# Designing a minibinder for an HxlR family regulator

The target is an HxlR family DNA-binding transcriptional regulator from Nonomuraea maritima.

Target sequence: MTRSRAQDPNVCGVTAAIAVIDGKWKTMLLWLLEAGPRRPGELRRLLPGLTEKVLTQTLREMEADGLVHREVHDVRPLKTEYSLTSFGRELSEAMAPLSDWGHRRLEKLAASQRIS

Starting binder: DRRRRLGFLAFVMYNYFAEEAEDEDEDDLLLKAYYGYKDLESFLERNPDVDPATELEEAFRIFERYFRRR

In silico complex, binder last:
Amino acid sequence: MTRSRAQDPNVCGVTAAIAVIDGKWKTMLLWLLEAGPRRPGELRRLLPGLTEKVLTQTLREMEADGLVHREVHDVRPLKTEYSLTSFGRELSEAMAPLSDWGHRRLEKLAASQRIS
Amino acid sequence: DRRRRLGFLAFVMYNYFAEEAEDEDEDDLLLKAYYGYKDLESFLERNPDVDPATELEEAFRIFERYFRRR
């Protein structure tokens, strides 16, 4: 049974989770950071079309949501790396069961279109 | 869990490509993503030790072919 609380904006955890992954760059950054810490320059090279301004803003939003951690190493030149927090890893892991369900939905959709 | 990461990557690809395909039927977009997922699965089976950057590059190439098809 789906939770339907349209009149209570703070009840549905699904809505809260969806809100933090809204936008194409956040999901891509989550994917890349699962493998370990990465520097901003590496993230830009791996994501064509991602400007430094958009990357910086997106990472700040993700940091504000508690998903990523910014580490500044005290070396010269200063070295900045981003990594997932434990909370960010929990979000990534939570996507898997939803993906499995979605995959089964796509199988049903494909079968339905062949029948019609 | 490699199967679980594959599903997440397919979601990432769908989210990226569907944004630009605003006028298409949602079911058609989802089927394109499903076929991209299957091809990506096949790629990873043939290349079990690729790093995440390589997986992402190949996913872009695979899904772009489906989302550009008519």

All structures and binding effects described here come from computation, not from measurement.

1. What happens when the starting binder takes the substitutions V12L/Y34F/P52S? The design ranks about the same, so the starting sequence remains the baseline. On helix 1, L12 keeps valine's contacts with target T27 and M28 and also reaches W31. On helix 2, F34 trades target H103 for A110, while S52 on helix 3 leaves target A35 and forms hydrogen bonds with W31 and R38. Together, these new contacts bring no net gain.

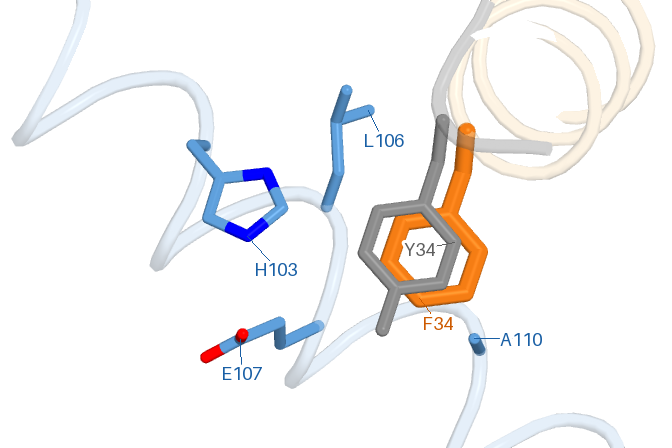
Y34F beside target H103, L106, E107 and A110, with the old side chain in gray, the new one in orange and target residues in blue. Throughout, dashed lines are the polar contacts of just the one model drawn; only those that persist from model to model count as bonds in the text.

2. How does F8Y/V12S/L31Q compare with the baseline? Predicted binding is essentially unchanged, and the substitutions are not kept. Binder Y8 gains a hydrogen bond to target S92, and S12 gains one to target T27. However, the polar Q31 gives up leucine's packing against target L109, A110 and Q113, so gains and losses may cancel.

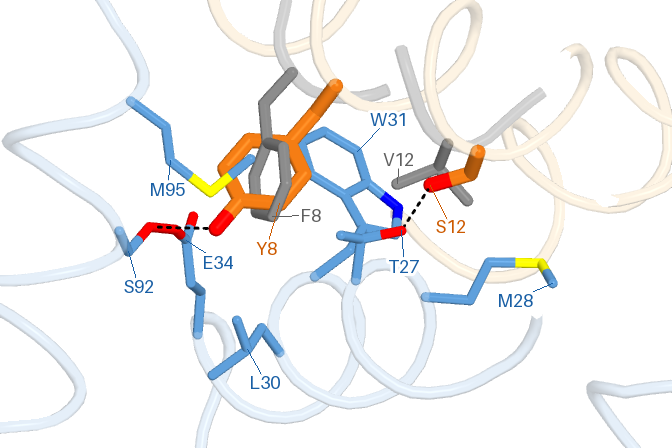
F8Y and V12S among target T27, M28, W31, S92 and M95.

3. What does reversing a charge with K38E do? This design ranks worse and is set aside. Binder K38 only grazes target H103, and the glutamate variant cannot be placed reliably on the target. So faint an original contact does not explain the loss.

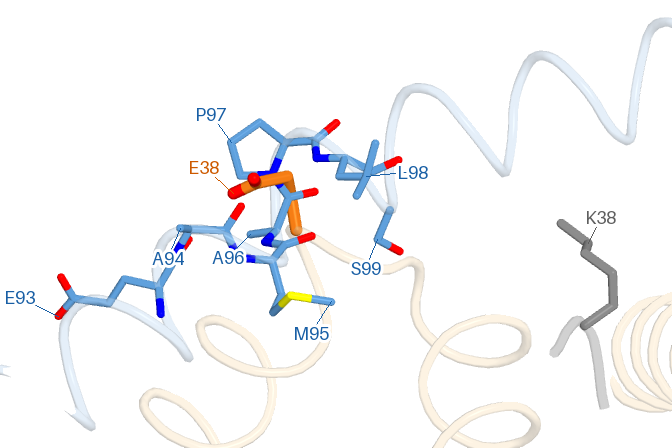
K38E, laid onto the baseline's pose, with the target stretch from E93 to S99.

4. Does R4M/Y34L/L56D help or hurt? It is predicted to bind more weakly, and the baseline stands. Originally, binder R4 rests against target A96, Y34 against target H103, L106 and E107, and L56 against target L32. The new binding arrangement is uncertain. Putting a charged aspartate beside a target leucine is a plausible cost, but any of the three substitutions could contribute.

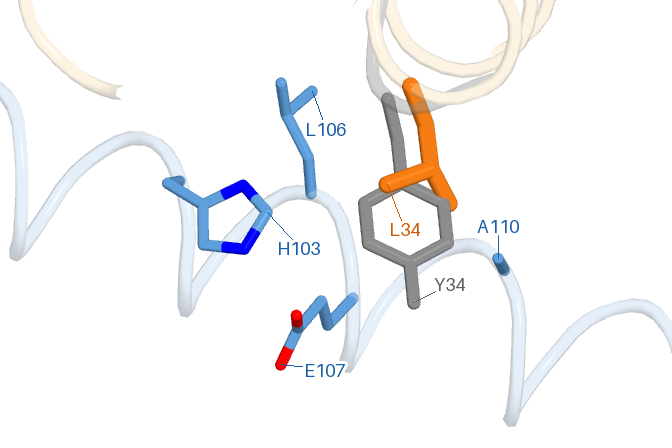
Y34L with target H103, L106, E107 and A110.

5. What follows from G7R/F8M/V12A, all on helix 1? The design ranks far better and becomes the baseline. Where glycine hardly reaches target S99, R7 forms a salt bridge with target D100 and both packs against and hydrogen-bonds to H103. Binder M8 keeps target M95 but loses phenylalanine's contacts with L30 and W31, while A12 still meets target T27 and M28. Elsewhere, binder R4 gains a salt bridge to target E34, and R5 gains hydrogen bonds to target W31. The arginine may anchor the helix while the slimmer side chains let it settle, though no substitution can be credited alone.

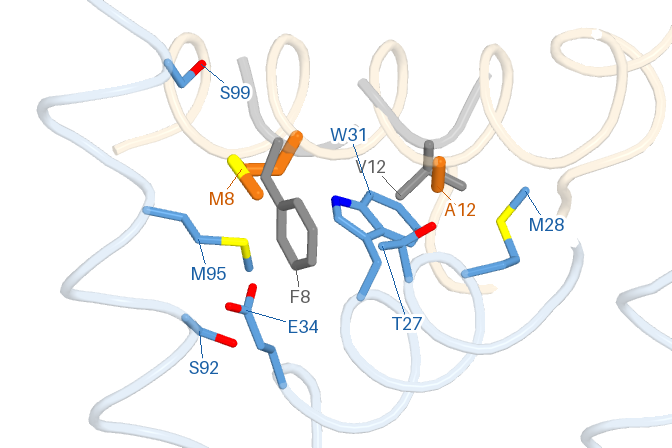
F8M and V12A near target T27, M28, W31 and M95.

6. How does the new baseline respond to L56K? Predicted binding is far weaker, so leucine stays. Binder L56 lies against target L32, and with lysine the model finds no dependable placement. The likely reason is that this hydrophobic patch offers little to repay the cost of taking a charge out of water.

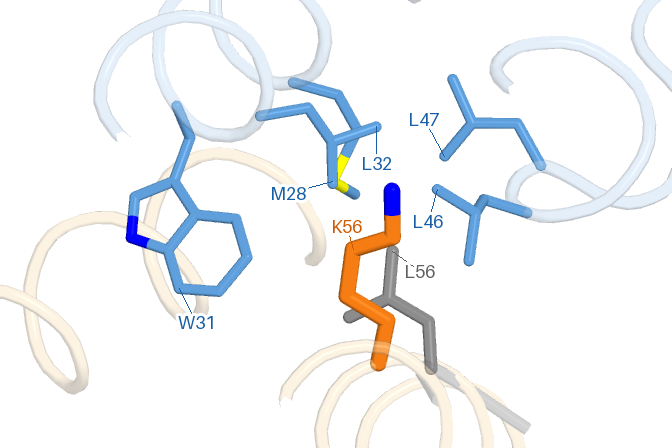
L56K, superimposed on the baseline's pose, with target M28, W31, L32, L46 and L47.

7. What is the effect of E20S? The ranking holds about level, and the baseline keeps E20. Serine gives up glutamate's salt bridge with target K24 and makes no lasting contact of its own. Binder R7 also loses its hydrogen bond to target H103. Neither interaction seems essential, perhaps because water can satisfy these polar groups about as well.

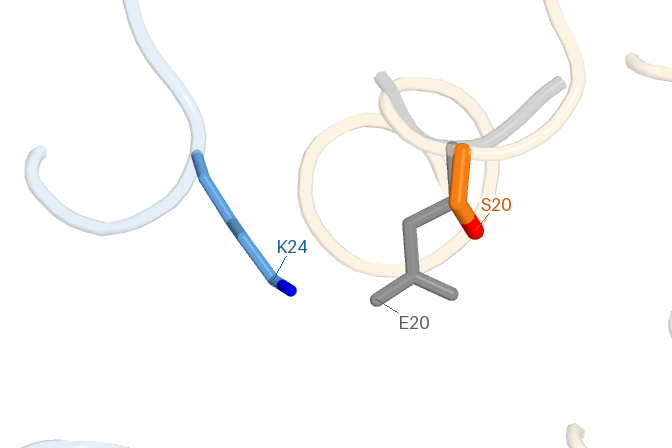
E20S and target K24.

8. Where does L9F land? It ranks worse and is not carried forward. Both leucine and phenylalanine touch target M28 and W31, so the larger ring finds no new partner. Binder L56 picks up target L46, but R7 loses its hydrogen bond to target H103 and D27 its salt bridge to target R105. The ring may be nudging the binder out of its preferred fit.

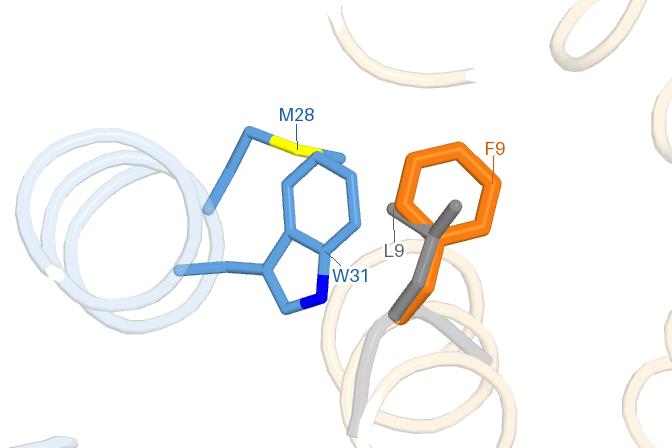
L9F against target M28 and W31.

9. What comes of combining L30I/A53Y/F60H? The design is predicted to bind far more weakly and is dropped. In the baseline, binder L30 only brushes target R105 and L106, A53 touches target W31 and makes a backbone hydrogen bond to R38, and F60 covers target M28, L47 and P48. The variant's position on the target is unresolved. Crowding by tyrosine or a more polar ring at position 60 could be responsible, but the effects cannot be separated.

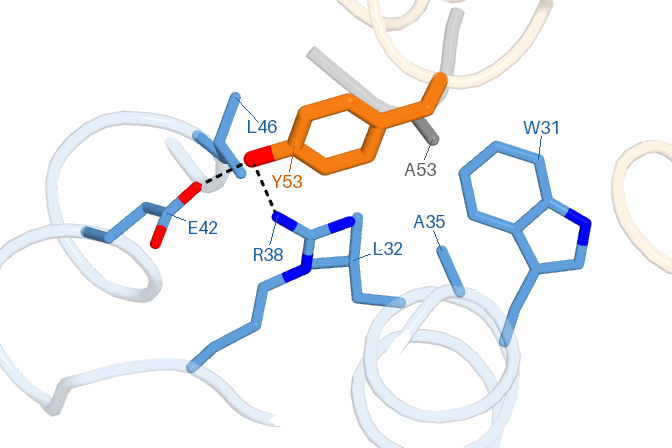
A53Y with target W31, L32, A35, R38, E42 and L46.

10. And P52A on its own? This design is predicted to bind more tightly and takes over as the baseline. Alanine touches target W31 just as proline does, so the differences lie elsewhere. Binder R4 gains target E93 and M8 gains target T27 and L30, while some contacts lapse, including that of L9 with target M28. Removing proline's rigid ring may allow a small adjustment of the helices.

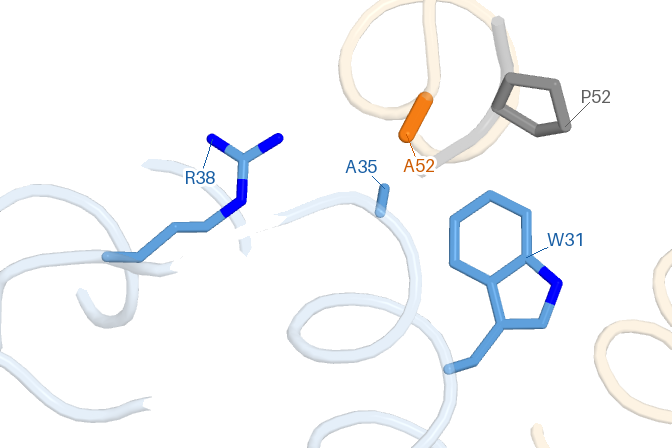
P52A near target W31, A35 and R38, with the old binder laid onto the new pose.

11. How does L9F fare with A52 in place? It ranks far worse, and L9 is retained. Either side chain meets target W31, but with phenylalanine, binder R4, R5 and M8 lose their packing against target E93, E34 and T27, respectively. As in design 8, the ring appears to disturb other contacts without adding a partner.

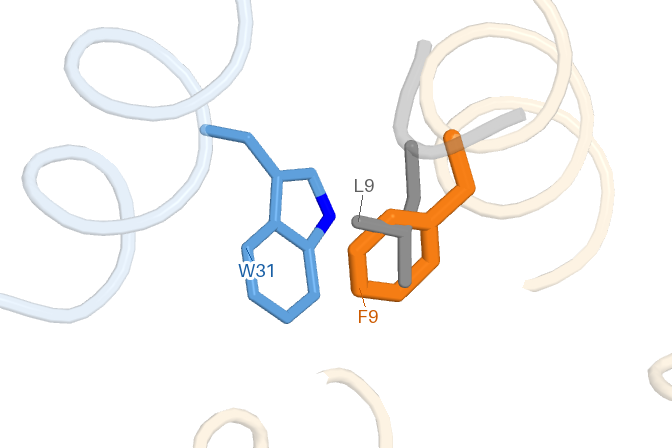
L9F beside target W31.

12. What does Y34V do to the design? Binding is expected to be far weaker, so tyrosine stays. Binder Y34 spreads across target H103, L106, E107 and A110, whereas the valine variant has no trustworthy docked position. A short, branched side chain probably cannot span that surface, and valine is also less favorable in a helix.

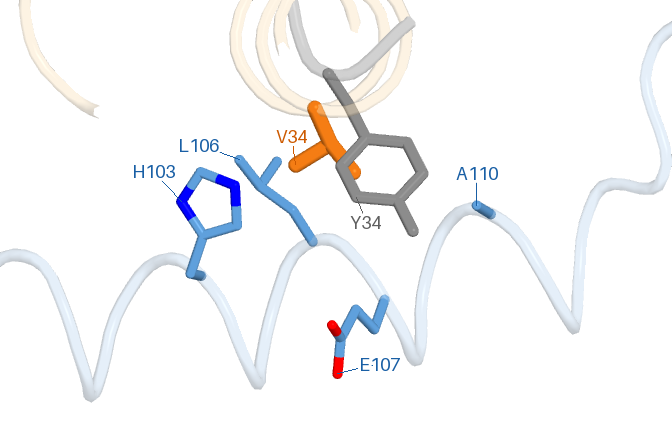
Y34V, overlaid on the baseline's pose, with target H103, L106, E107 and A110.

13. How does F11I/L31V/L56T measure up? It ranks far worse, leaving the baseline unchanged. Binder I11 keeps target T27 but loses phenylalanine's reach to I21 and M95. Binder V31 exchanges target A110 for Q113, and T56 only skims the patch where leucine packs against target L32 and L46. All three side chains shrink, so reduced hydrophobic packing is a reasonable explanation, though the share of each is unknown.

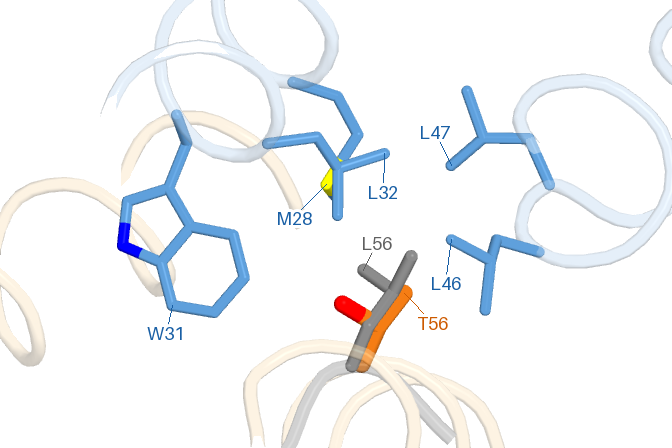
L56T among target M28, W31, L32, L46 and L47.

14. What about L56E? The design is predicted to bind far more weakly and is discarded. Glutamate touches target W31 and L32 and forms a salt bridge with R38, but loses L46. Binder R4, R5 and M8 lose some packing too. Since lysine also does badly here, the site seems to favor a nonpolar side chain over either charge, even with a salt bridge available.

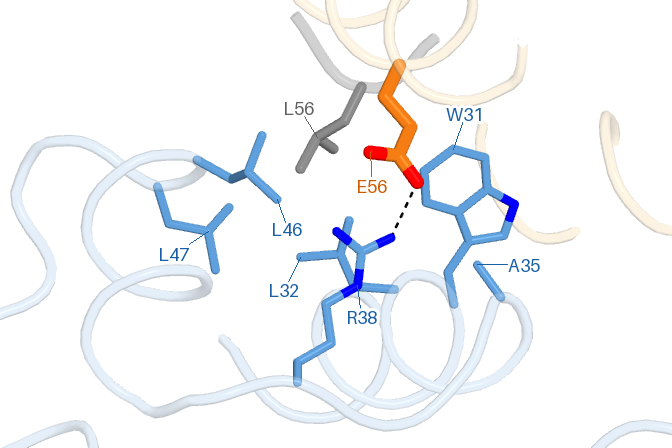
L56E with target W31, L32, R38 and L46.

15. Which way does R5F/A12P/F60M move the ranking? The result is far worse, and none of the three is kept. Binder F5 still lies against target W31 and E34, but lacks arginine's hydrogen bonds to the former and salt bridge to the latter. Binder P12 keeps alanine's contacts, although proline may distort helix 1. Binder M60 holds target P48 but loses M28 and L47. Each substitution offers a possible cause.

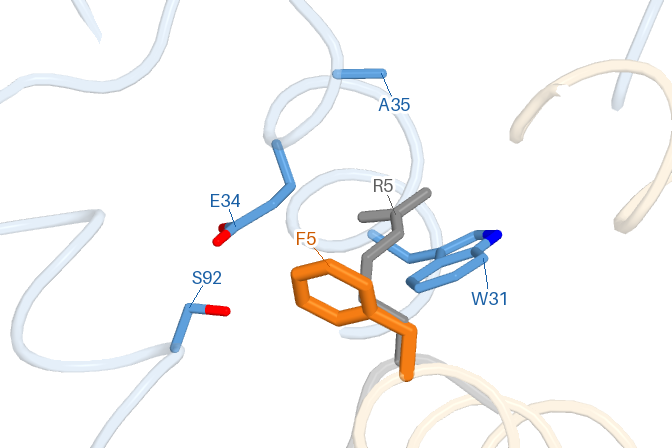
R5F near target W31, E34, A35 and S92.

16. What results from R5Y/R7T/Y37H? Predicted binding is far weaker, and the baseline stays. Binder Y5 keeps packing and a backbone hydrogen bond to target W31, but loses the salt bridge to E34. Binder T7 touches target S99 in place of D100 and H103, while H37 adds a hydrogen bond to target H103. That addition apparently cannot offset the loss of both arginines, though the substitutions are not tested separately.

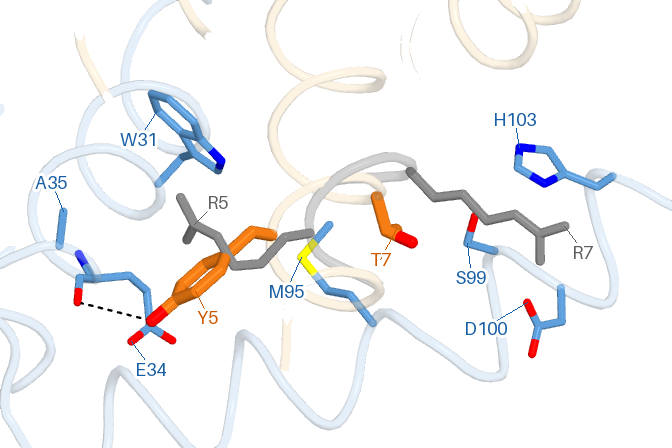
R5Y and R7T with target W31, E34, S99, D100 and H103.

The best overall is design 10, which carries G7R/F8M/V12A/P52A. It ranks far better than the starting binder, and its interface is predicted with confidence.

Final binder: DRRRRLRMLAFAMYNYFAEEAEDEDEDDLLLKAYYGYKDLESFLERNPDVDAATELEEAFRIFERYFRRR

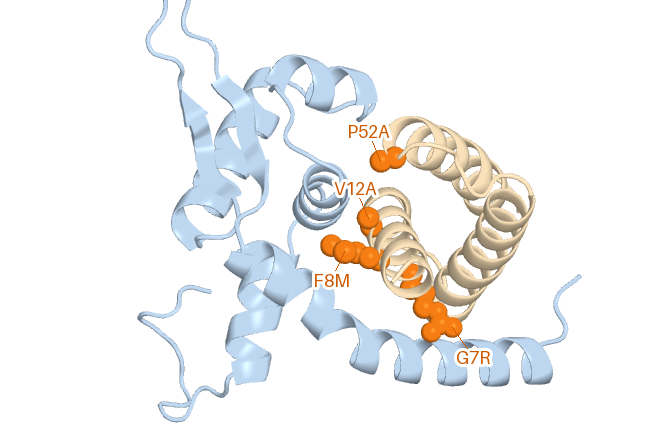
The whole final complex, with the target in pale blue, the binder in pale orange and side chains that differ from the start as orange spheres.

For this target, the predictions favor a hydrophobic face on helix 1 bordered by arginines. Binder M8, L9, F11 and A12 cover the target surface around T27, M28, W31 and M95. Binder R4 and R5 pair with target E34, and R7 with target D100. The support for R7, M8 and A12 applies to them as a group.

On helix 2, the predictions favor an aromatic residue at position 34, lying along the target helix from H103 to A110. On helix 3, they favor alanine over proline at 52 and leucine at 56, against target L32 and L46. Binder F60 extends this packing to target M28, L47 and P48, though its importance is inferred only from combined substitutions.

The changes to avoid are a charge at binder position 56, phenylalanine at 9, valine at 34 and, for unclear reasons, glutamate at 38. A salt bridge alone is a poor guide to predicted binding: the one from binder E20 is dispensable, and the one gained by E56 does not make up for losing leucine.